# Minibinder design against a TIGR03826 family flagellar operon protein

Target, flagellar operon protein (TIGR03826 family): MDVRNCKKCRKLFNYIGGQPICPSCLADLEDEFQKVKVYLRENPKATMVMIAEDNEVSVQQIKQWIREERLSFTDDSPVAIECENCGTMIRTGRYCKQCKDKIANNMNEAIKKPTAILAKDKKPTREKERMRFLDKL

Starting binder: SNEARRAIFIYLFFKKYPDALEELARLLNPKGYYPYMDDDGELWVEWDDPDLSENEVFYDFMFLAMVFIKLWLNR

The predicted pose of the binder on its target:
């Protein structure tokens, strides 16, 4: 049994994977997300500030949903976030197309060198977050 | 759903080719991503960055795994 503090409410809960957020706070977040989805269907040109104020969610939470590819916006929308690598404004995900292409090229070069040039960094042991890959389906 | 089909393909690929998953892990570990199969044959991803959600990691891994599989098959 892996007991952790909830990132949102700080209460202890039984951690089974994902972000360290308890089931109650996860349910609240899902309710807020569905409310925002309905809102955007009715207000497709709303700004980030309007979405946050009208739905009582933080701008940071909205940005997280955009990075998670749960929210996307039409070309008419003023909502955008920065690519985490280069700062180019994007409307979904964490990286722009150009940075994704760079990542793919770097992997292609690493595969072509079968001797392990990549030194494994020894990081301090700490609690890692984990997910079961097919649970996201 | 194309996402579901892609995820199932990735899972089945690494279940069939565990050496490929070990190679992907060697490439991704320096970036803070740790994919592995558990004893029950389930695919897991652990990660270092506490600011990333499991959904962000899922889409990152989907992209990286597909790029890797295409390259691995052409080696």
């Amino acid at each position: 049994m892996d007991v952790r503090n909830c990132k949102k409410c700080r209460k202890l809960f039984n951690y089974i994977g994902g972000q360290p957020i308890c089931p109650s706070c996860l349910a609240d977040l899902e309710d807020e997300f569905q409310k925002v989805k309905v809102y955007l269907r009715e207000n497709p040109k709303a700004t980030m500030v309007m979405i946050a104020e009208d739905n009582e969610v933080s701008v940071q939470q909205i940005k997280q949903w955009i990075r998670e590819e749960r929210l996307s916006f039409t070309d008419d929308s003023p909502v955008a976030i920065e690519c985490e690598n280069c700062g180019t404004m994007i409307r979904t995900g964490r990286y722009c197309k150009q940075c994704k292409d760079k990542i793919a090229n770097n992997m292609n070069e690493a595969i072509k060198k079968p001797t392990a040039i990549l030194a494994k960094d020894k990081k301090p042991t700490r609690e890692k977050e984990r997910m079961r890959f097919l649970d996201k389906l | 759903s194309n996402e579901a089909r892609r995820a199932i393909f990735i899972y089945l690929f690494f279940k069939k080719y565990p050496d490929a998953l070990e190679e992907l892990a060697r490439l991704l570990n320096p970036k803070g991503y740790y994919p592995y199969m558990d004893d029950d044959g389930e695919l897991w991803v652990e990660w270092d960055d506490p600011d990333l959600s499991e959904n962000e990691v899922f889409y990152d891994f989907m992209f990286l795994a597909m790029v890797f599989i295409k390259l691995w098959l052409n080696r």

All structures described here, and all gains, losses and neutral effects, were computed rather than measured.

Step 1. Asn55Tyr changed a residue in the binder's third helix that hydrogen-bonded to target Glu68 and Lys136. When it was introduced into the starting design, predicted binding improved, and the variant became the baseline. The tyrosine gave up both hydrogen bonds but lay against Glu68, Lys136 and now also target Arg70. Binder Glu54 gained a salt bridge to Lys136, and binder Trp47 reached target Gly18. A broad ring probably suits the long aliphatic stems of these charged side chains.

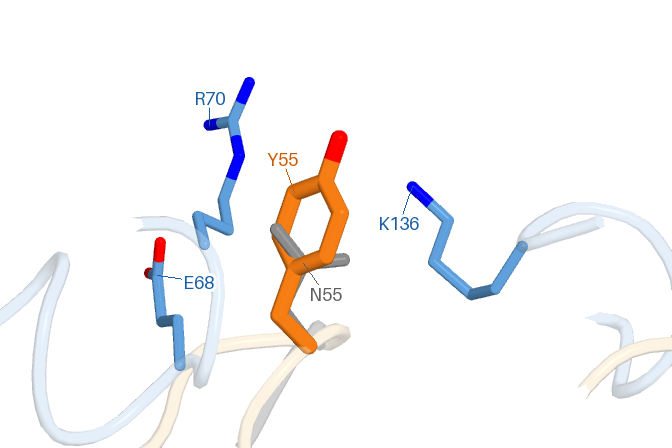
Asn55Tyr beside target Glu68, Arg70 and Lys136, with the old side chain gray, the new one orange and target residues blue. In every panel, a dashed line is a polar contact in that particular model; only those that persist from model to model count as bonds in the text.

Step 2. Asp48Pro replaced a binder loop residue that formed a salt bridge with target Lys128. With it in place, the target was predicted to be engaged less well than by the baseline. Proline still touched Lys128 but could not pair with its charge. That loss, or a stiffer loop, may have outweighed a new salt bridge between binder Asp51 and target Lys7.

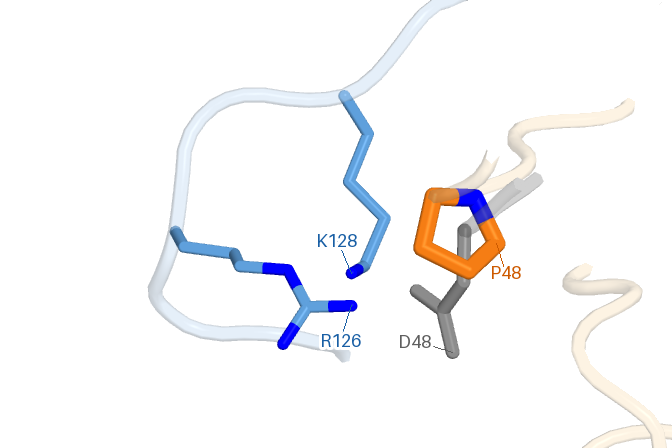
Asp48Pro with target Arg126 and Lys128.

Step 3. Tyr55Asp exchanged the ring lying against target Glu68, Arg70 and Lys136 for a short acid. In predicted binding, the variant was severely impaired. The complex could not be modelled reliably, so its contacts are unknown. Plausibly, aspartate both removed the ring's surface and brought a negative charge close to Glu68.

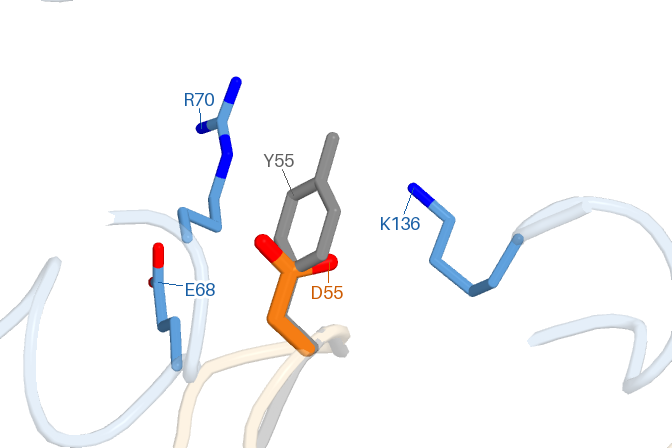
Tyr55Asp superimposed on the baseline's pose, with target Glu68, Arg70 and Lys136.

Step 4. Phe63Leu altered a third-helix residue that rested against target Lys100 and Ile103. When it was introduced into the baseline, predicted binding was greatly weakened. Leucine reached the same partners, which suggests that hydrophobic contact alone was not enough and that the size or flatness of the ring mattered.

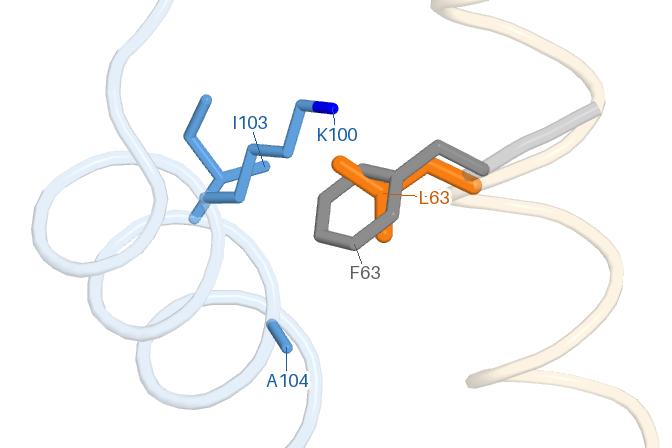
Phe63Leu with target Lys100, Ile103 and Ala104.

Step 5. Phe61Val shrank a third-helix side chain in contact with target Phe133. With valine in place, the modelled binder engaged the target about as well as the baseline, which was kept. Valine still met Phe133. Binder Ala7, Ile10, Leu43, Phe58 and Met62 also surrounded that ring, perhaps making bulk at position 61 dispensable.

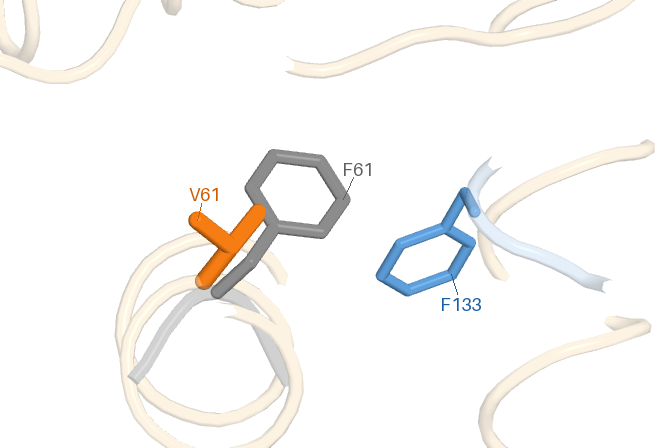
Phe61Val with target Phe133.

Step 6. Phe63Met put a flexible chain in place of the ring against target Lys100 and Ile103. The variant's computed binding was strongly impaired. Like leucine, methionine kept both partners, again pointing to a need for a rigid aromatic face against this target helix.

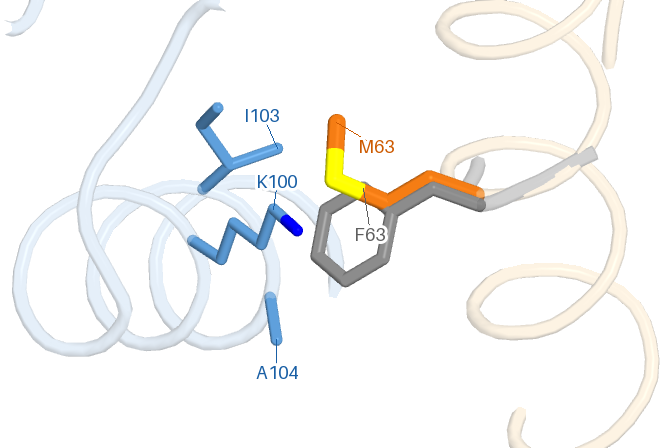
Phe63Met with target Lys100, Ile103 and Ala104.

Step 7. Phe63Tyr added a hydroxyl to the same ring, next to target Lys100 and Ile103. Its introduction weakened predicted binding, though less than leucine or methionine had. Tyrosine stayed against Lys100 and hydrogen-bonded to its backbone, but lost Ile103. The ring probably preserved part of the fit, while accommodating the hydroxyl drew it away from its hydrophobic partner.

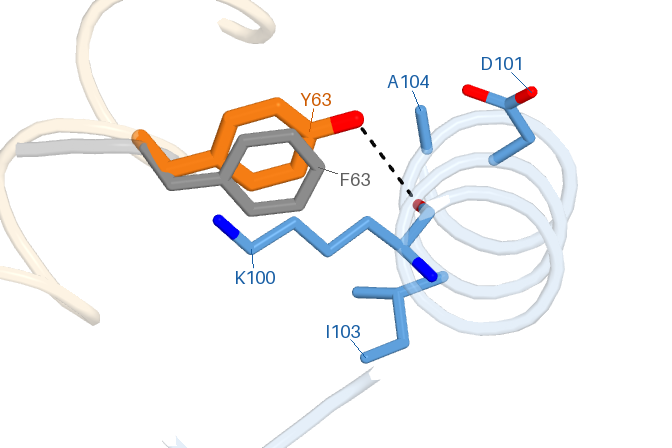
Phe63Tyr with target Lys100, Asp101, Ile103 and Ala104.

Step 8. Leu52Glu placed an acid at a binder loop position that leaned on target Arg94. With it in place, predicted engagement of the target was worse than for the baseline. Glutamate kept the contact and added a salt bridge to Arg94, and binder Asp51 paired with target Lys7. Because binder Asp60 already paired with Arg94, another acid may have offered too little to make up for losing leucine's nonpolar surface.

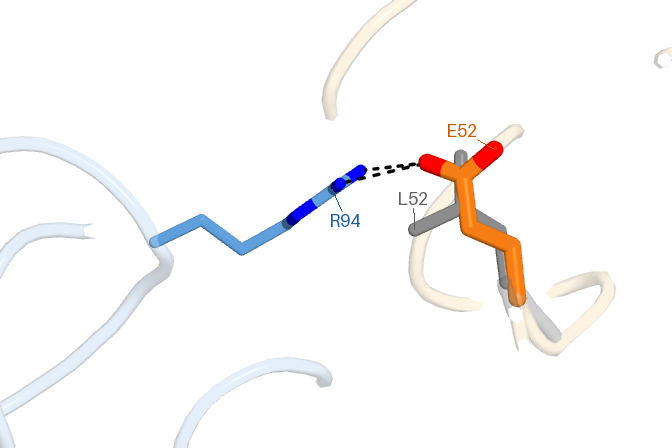
Leu52Glu with target Arg94.

Step 9. Glu56Ile removed a third-helix charge that touched target Arg67, Glu68 and Arg94, forming a salt bridge with Arg67 but also lying near the like charges of target Glu68 and Glu84. Predicted binding was essentially unchanged, and the baseline stayed. Isoleucine touched the same residues, and the lost attraction and relieved repulsion may have cancelled. Elsewhere, binder Arg26 met target Thr115, while binder Leu52 left Arg94.

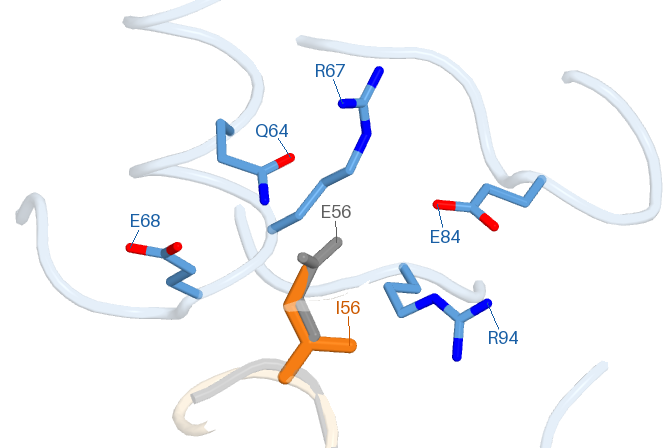
Glu56Ile with target Gln64, Arg67, Glu68, Glu84 and Arg94.

Step 10. Tyr55Ala cut the side chain spanning target Glu68, Arg70 and Lys136 back to a methyl group. When it was introduced into the baseline, predicted binding fell sharply. Alanine reached only Glu68. It offered neither tyrosine's surface nor the original asparagine's hydrogen bonds, which likely explains the drop.

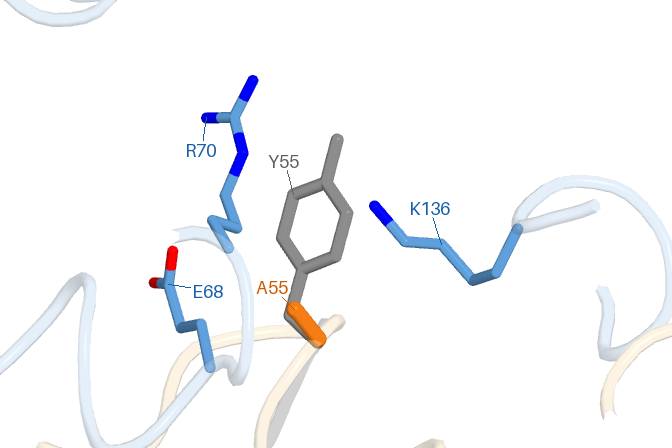
Tyr55Ala with target Glu68, Arg70 and Lys136.

Step 11. Leu43Tyr enlarged a residue in the binder's second strand that contacted target Phe133 through its side chain and through backbone hydrogen bonding. With tyrosine in place, the target was predicted to be bound less well than by the baseline. Both interactions survived, and binder Arg26 reached target Thr115, so the contacts do not explain the result. A larger, more polar side chain may fit poorly in the hydrophobic cluster around Phe133.

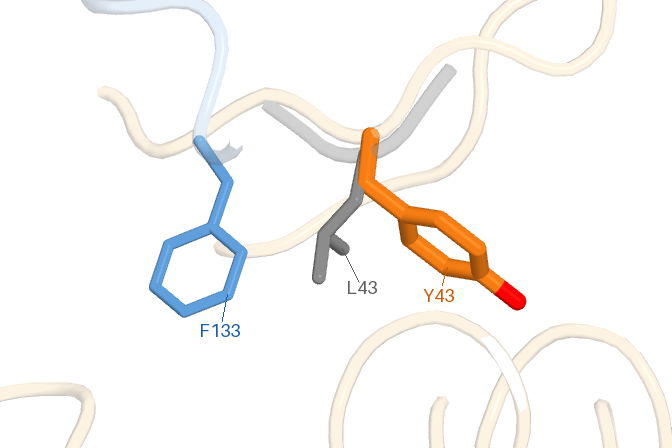
Leu43Tyr with target Phe133.

Step 12. Ile10Val trimmed a first-helix residue that also touched target Phe133. The variant was unchanged in predicted binding and was not carried forward. Valine maintained the contact, so the extra carbon of isoleucine apparently contributed little.

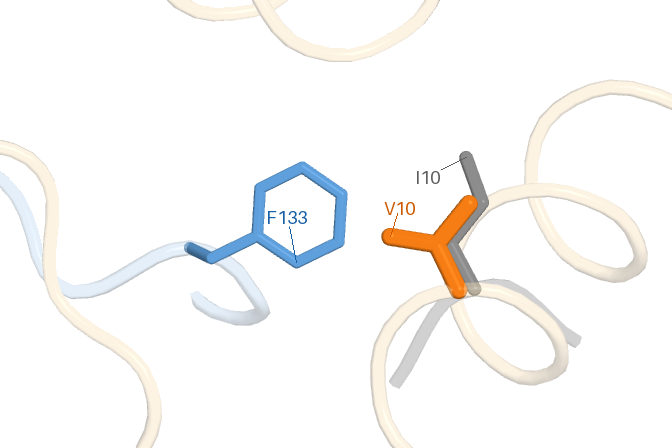
Ile10Val with target Phe133.

Step 13. Trp47Tyr changed a second-strand residue that lay against target Gly18, Glu129, Arg130 and Met131 and shared a backbone hydrogen bond with Glu129. When it was introduced, modelled binding weakened. Tyrosine kept the backbone bond but lost Gly18 and Met131, and binder Ser53 and Glu54 lost their contacts with target Gln19. New contacts from binder Tyr36 to target Arg130 and binder Arg75 to target Ile111 did not compensate. The larger indole probably bridges the target's strand and its Gly18 loop better.

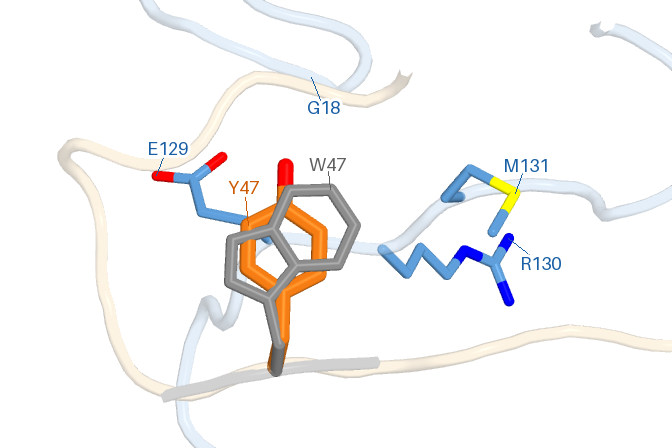
Trp47Tyr with target Gly18, Glu129, Arg130 and Met131.

Step 14. Asn29Gln lengthened a second-helix residue that only grazed target Lys122. With it in place, the target was predicted to be engaged better, and this variant, which retained Tyr55, became the baseline. Glutamine lay against target Leu118. Its extra methylene likely supplied the reach to this loop, and glutamine is also generally better suited to a helix than asparagine.

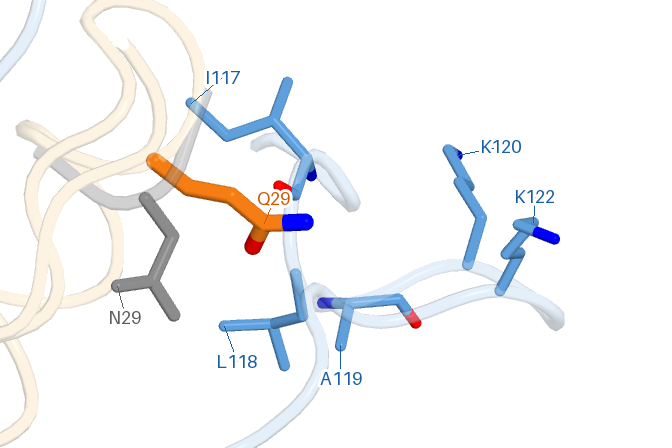
Asn29Gln with target Ile117, Leu118, Ala119, Lys120 and Lys122.

Step 15. Tyr55Met offered a long, nonaromatic side chain where the ring met target Glu68, Arg70 and Lys136. In predicted binding, the variant fell far below the new baseline. Methionine touched Glu68 and Lys136 but missed Arg70. Binder Trp47 lost target Gly18, binder Glu56 lost target Arg94, and binder Glu3 came near the like charge of target Glu69, although binder Lys31 and Tyr36 gained hydrogen bonds to target Tyr95 and Arg130, respectively. Length evidently could not stand in for the ring, which may also help seat the surrounding interface.

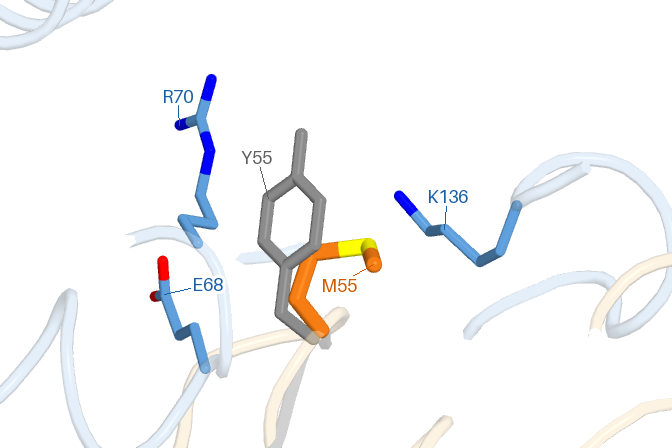
Tyr55Met with target Glu68, Arg70 and Lys136.

Step 16. Leu71Met changed a residue late in the third helix that contacted target Met107 and Asn108. Its introduction left predicted binding essentially unchanged, and leucine was retained. Methionine kept Asn108 and traded Met107 for target Ile111, apparently an even exchange along the same helix face.

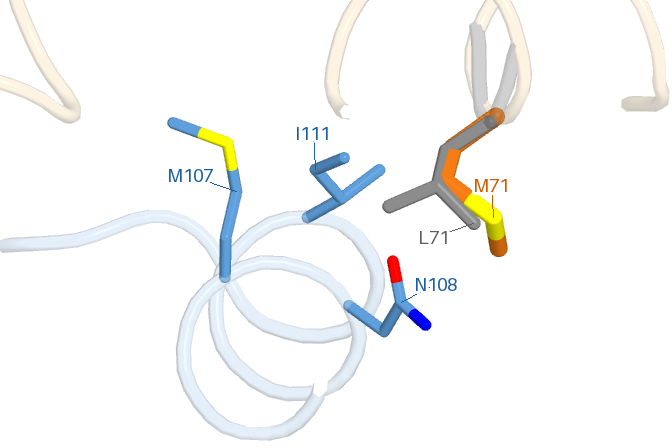
Leu71Met with target Met107, Asn108 and Ile111.

Step 17. Glu3Leu replaced an acid near the start of the first helix that only brushed target Leu137. With it in place, predicted engagement was far worse than for the baseline. Leucine was just as peripheral, and the only contact gained was between binder Glu46 and target Lys128, so the contacts do not account for the drop. One possibility is that glutamate stabilized the start of the helix.

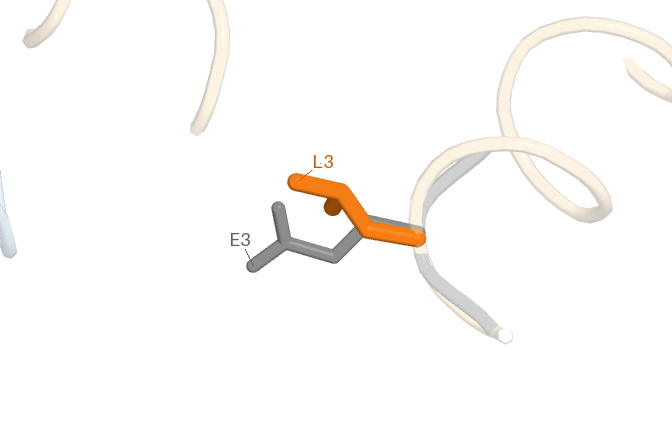
Glu3Leu, with no target residue close enough to be drawn.

Step 18. Tyr59Leu removed a third-helix ring resting on target Glu68 and Glu69. The variant's predicted binding matched that of the baseline, which was kept. Leucine held both contacts, suggesting that aromatic character was not needed here. Binder Glu46 gained contact with target Lys128, while binder Ser53 ceased to lie against Glu68.

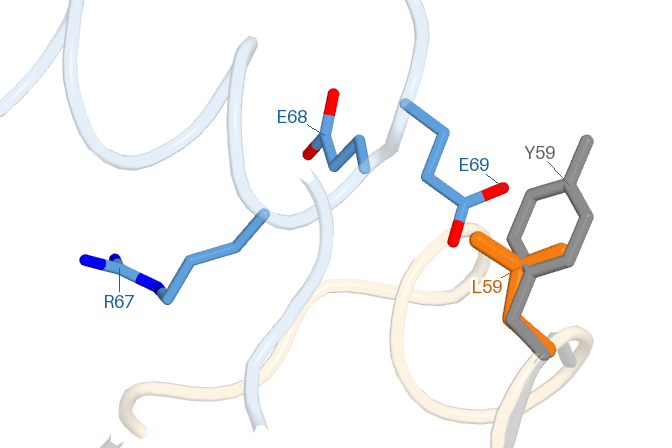
Tyr59Leu with target Arg67, Glu68 and Glu69.

The best design was Asn29Gln/Asn55Tyr, from step 14. It had a confidently modelled interface and was predicted to bind far better than the starting design.

Final binder: SNEARRAIFIYLFFKKYPDALEELARLLQPKGYYPYMDDDGELWVEWDDPDLSEYEVFYDFMFLAMVFIKLWLNR

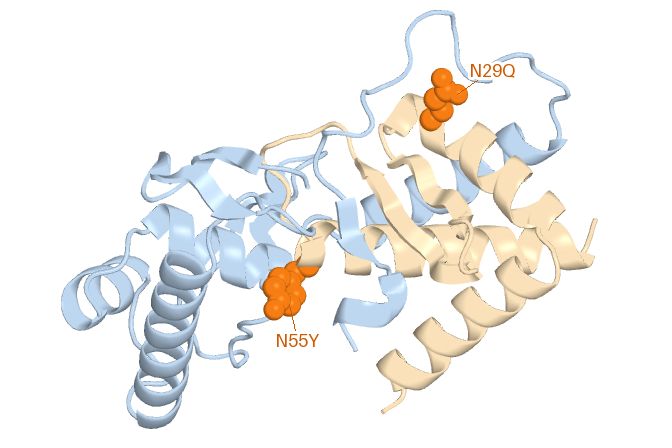
The final complex, with the target pale blue, the binder pale orange and the side chains that differ from the start as orange spheres.

The predictions favored a binder whose second strand paired, through the backbone of Leu43, Val45 and Trp47, with target Phe133, Met131 and Glu129, and whose third helix laid Phe63, Leu64, Val67, Phe68 and Leu71 along the target helix from Lys100 to Ile111. Among the side chains tried, they favored tyrosine at binder position 55 across target Glu68, Arg70 and Lys136, phenylalanine at 63 against target Lys100 and Ile103, and tryptophan at 47 between target Gly18 and Met131. They also preferred glutamine at 29, within reach of target Leu118, leucine at 43 and 52, aspartate at 48 and glutamate at 3. Binder positions 10, 56, 59, 61 and 71 each tolerated the one aliphatic or methionine replacement tested, without gain.

The predictions argued most strongly against nonaromatic residues at 55 and 63 and against leucine at 3. Tyrosine at 43, 47 or 63 and proline at 48 were also disfavored. An added hydrogen bond or salt bridge, as at 63 and 52, brought no predicted benefit when it came at the expense of a well-fitting nonpolar side chain.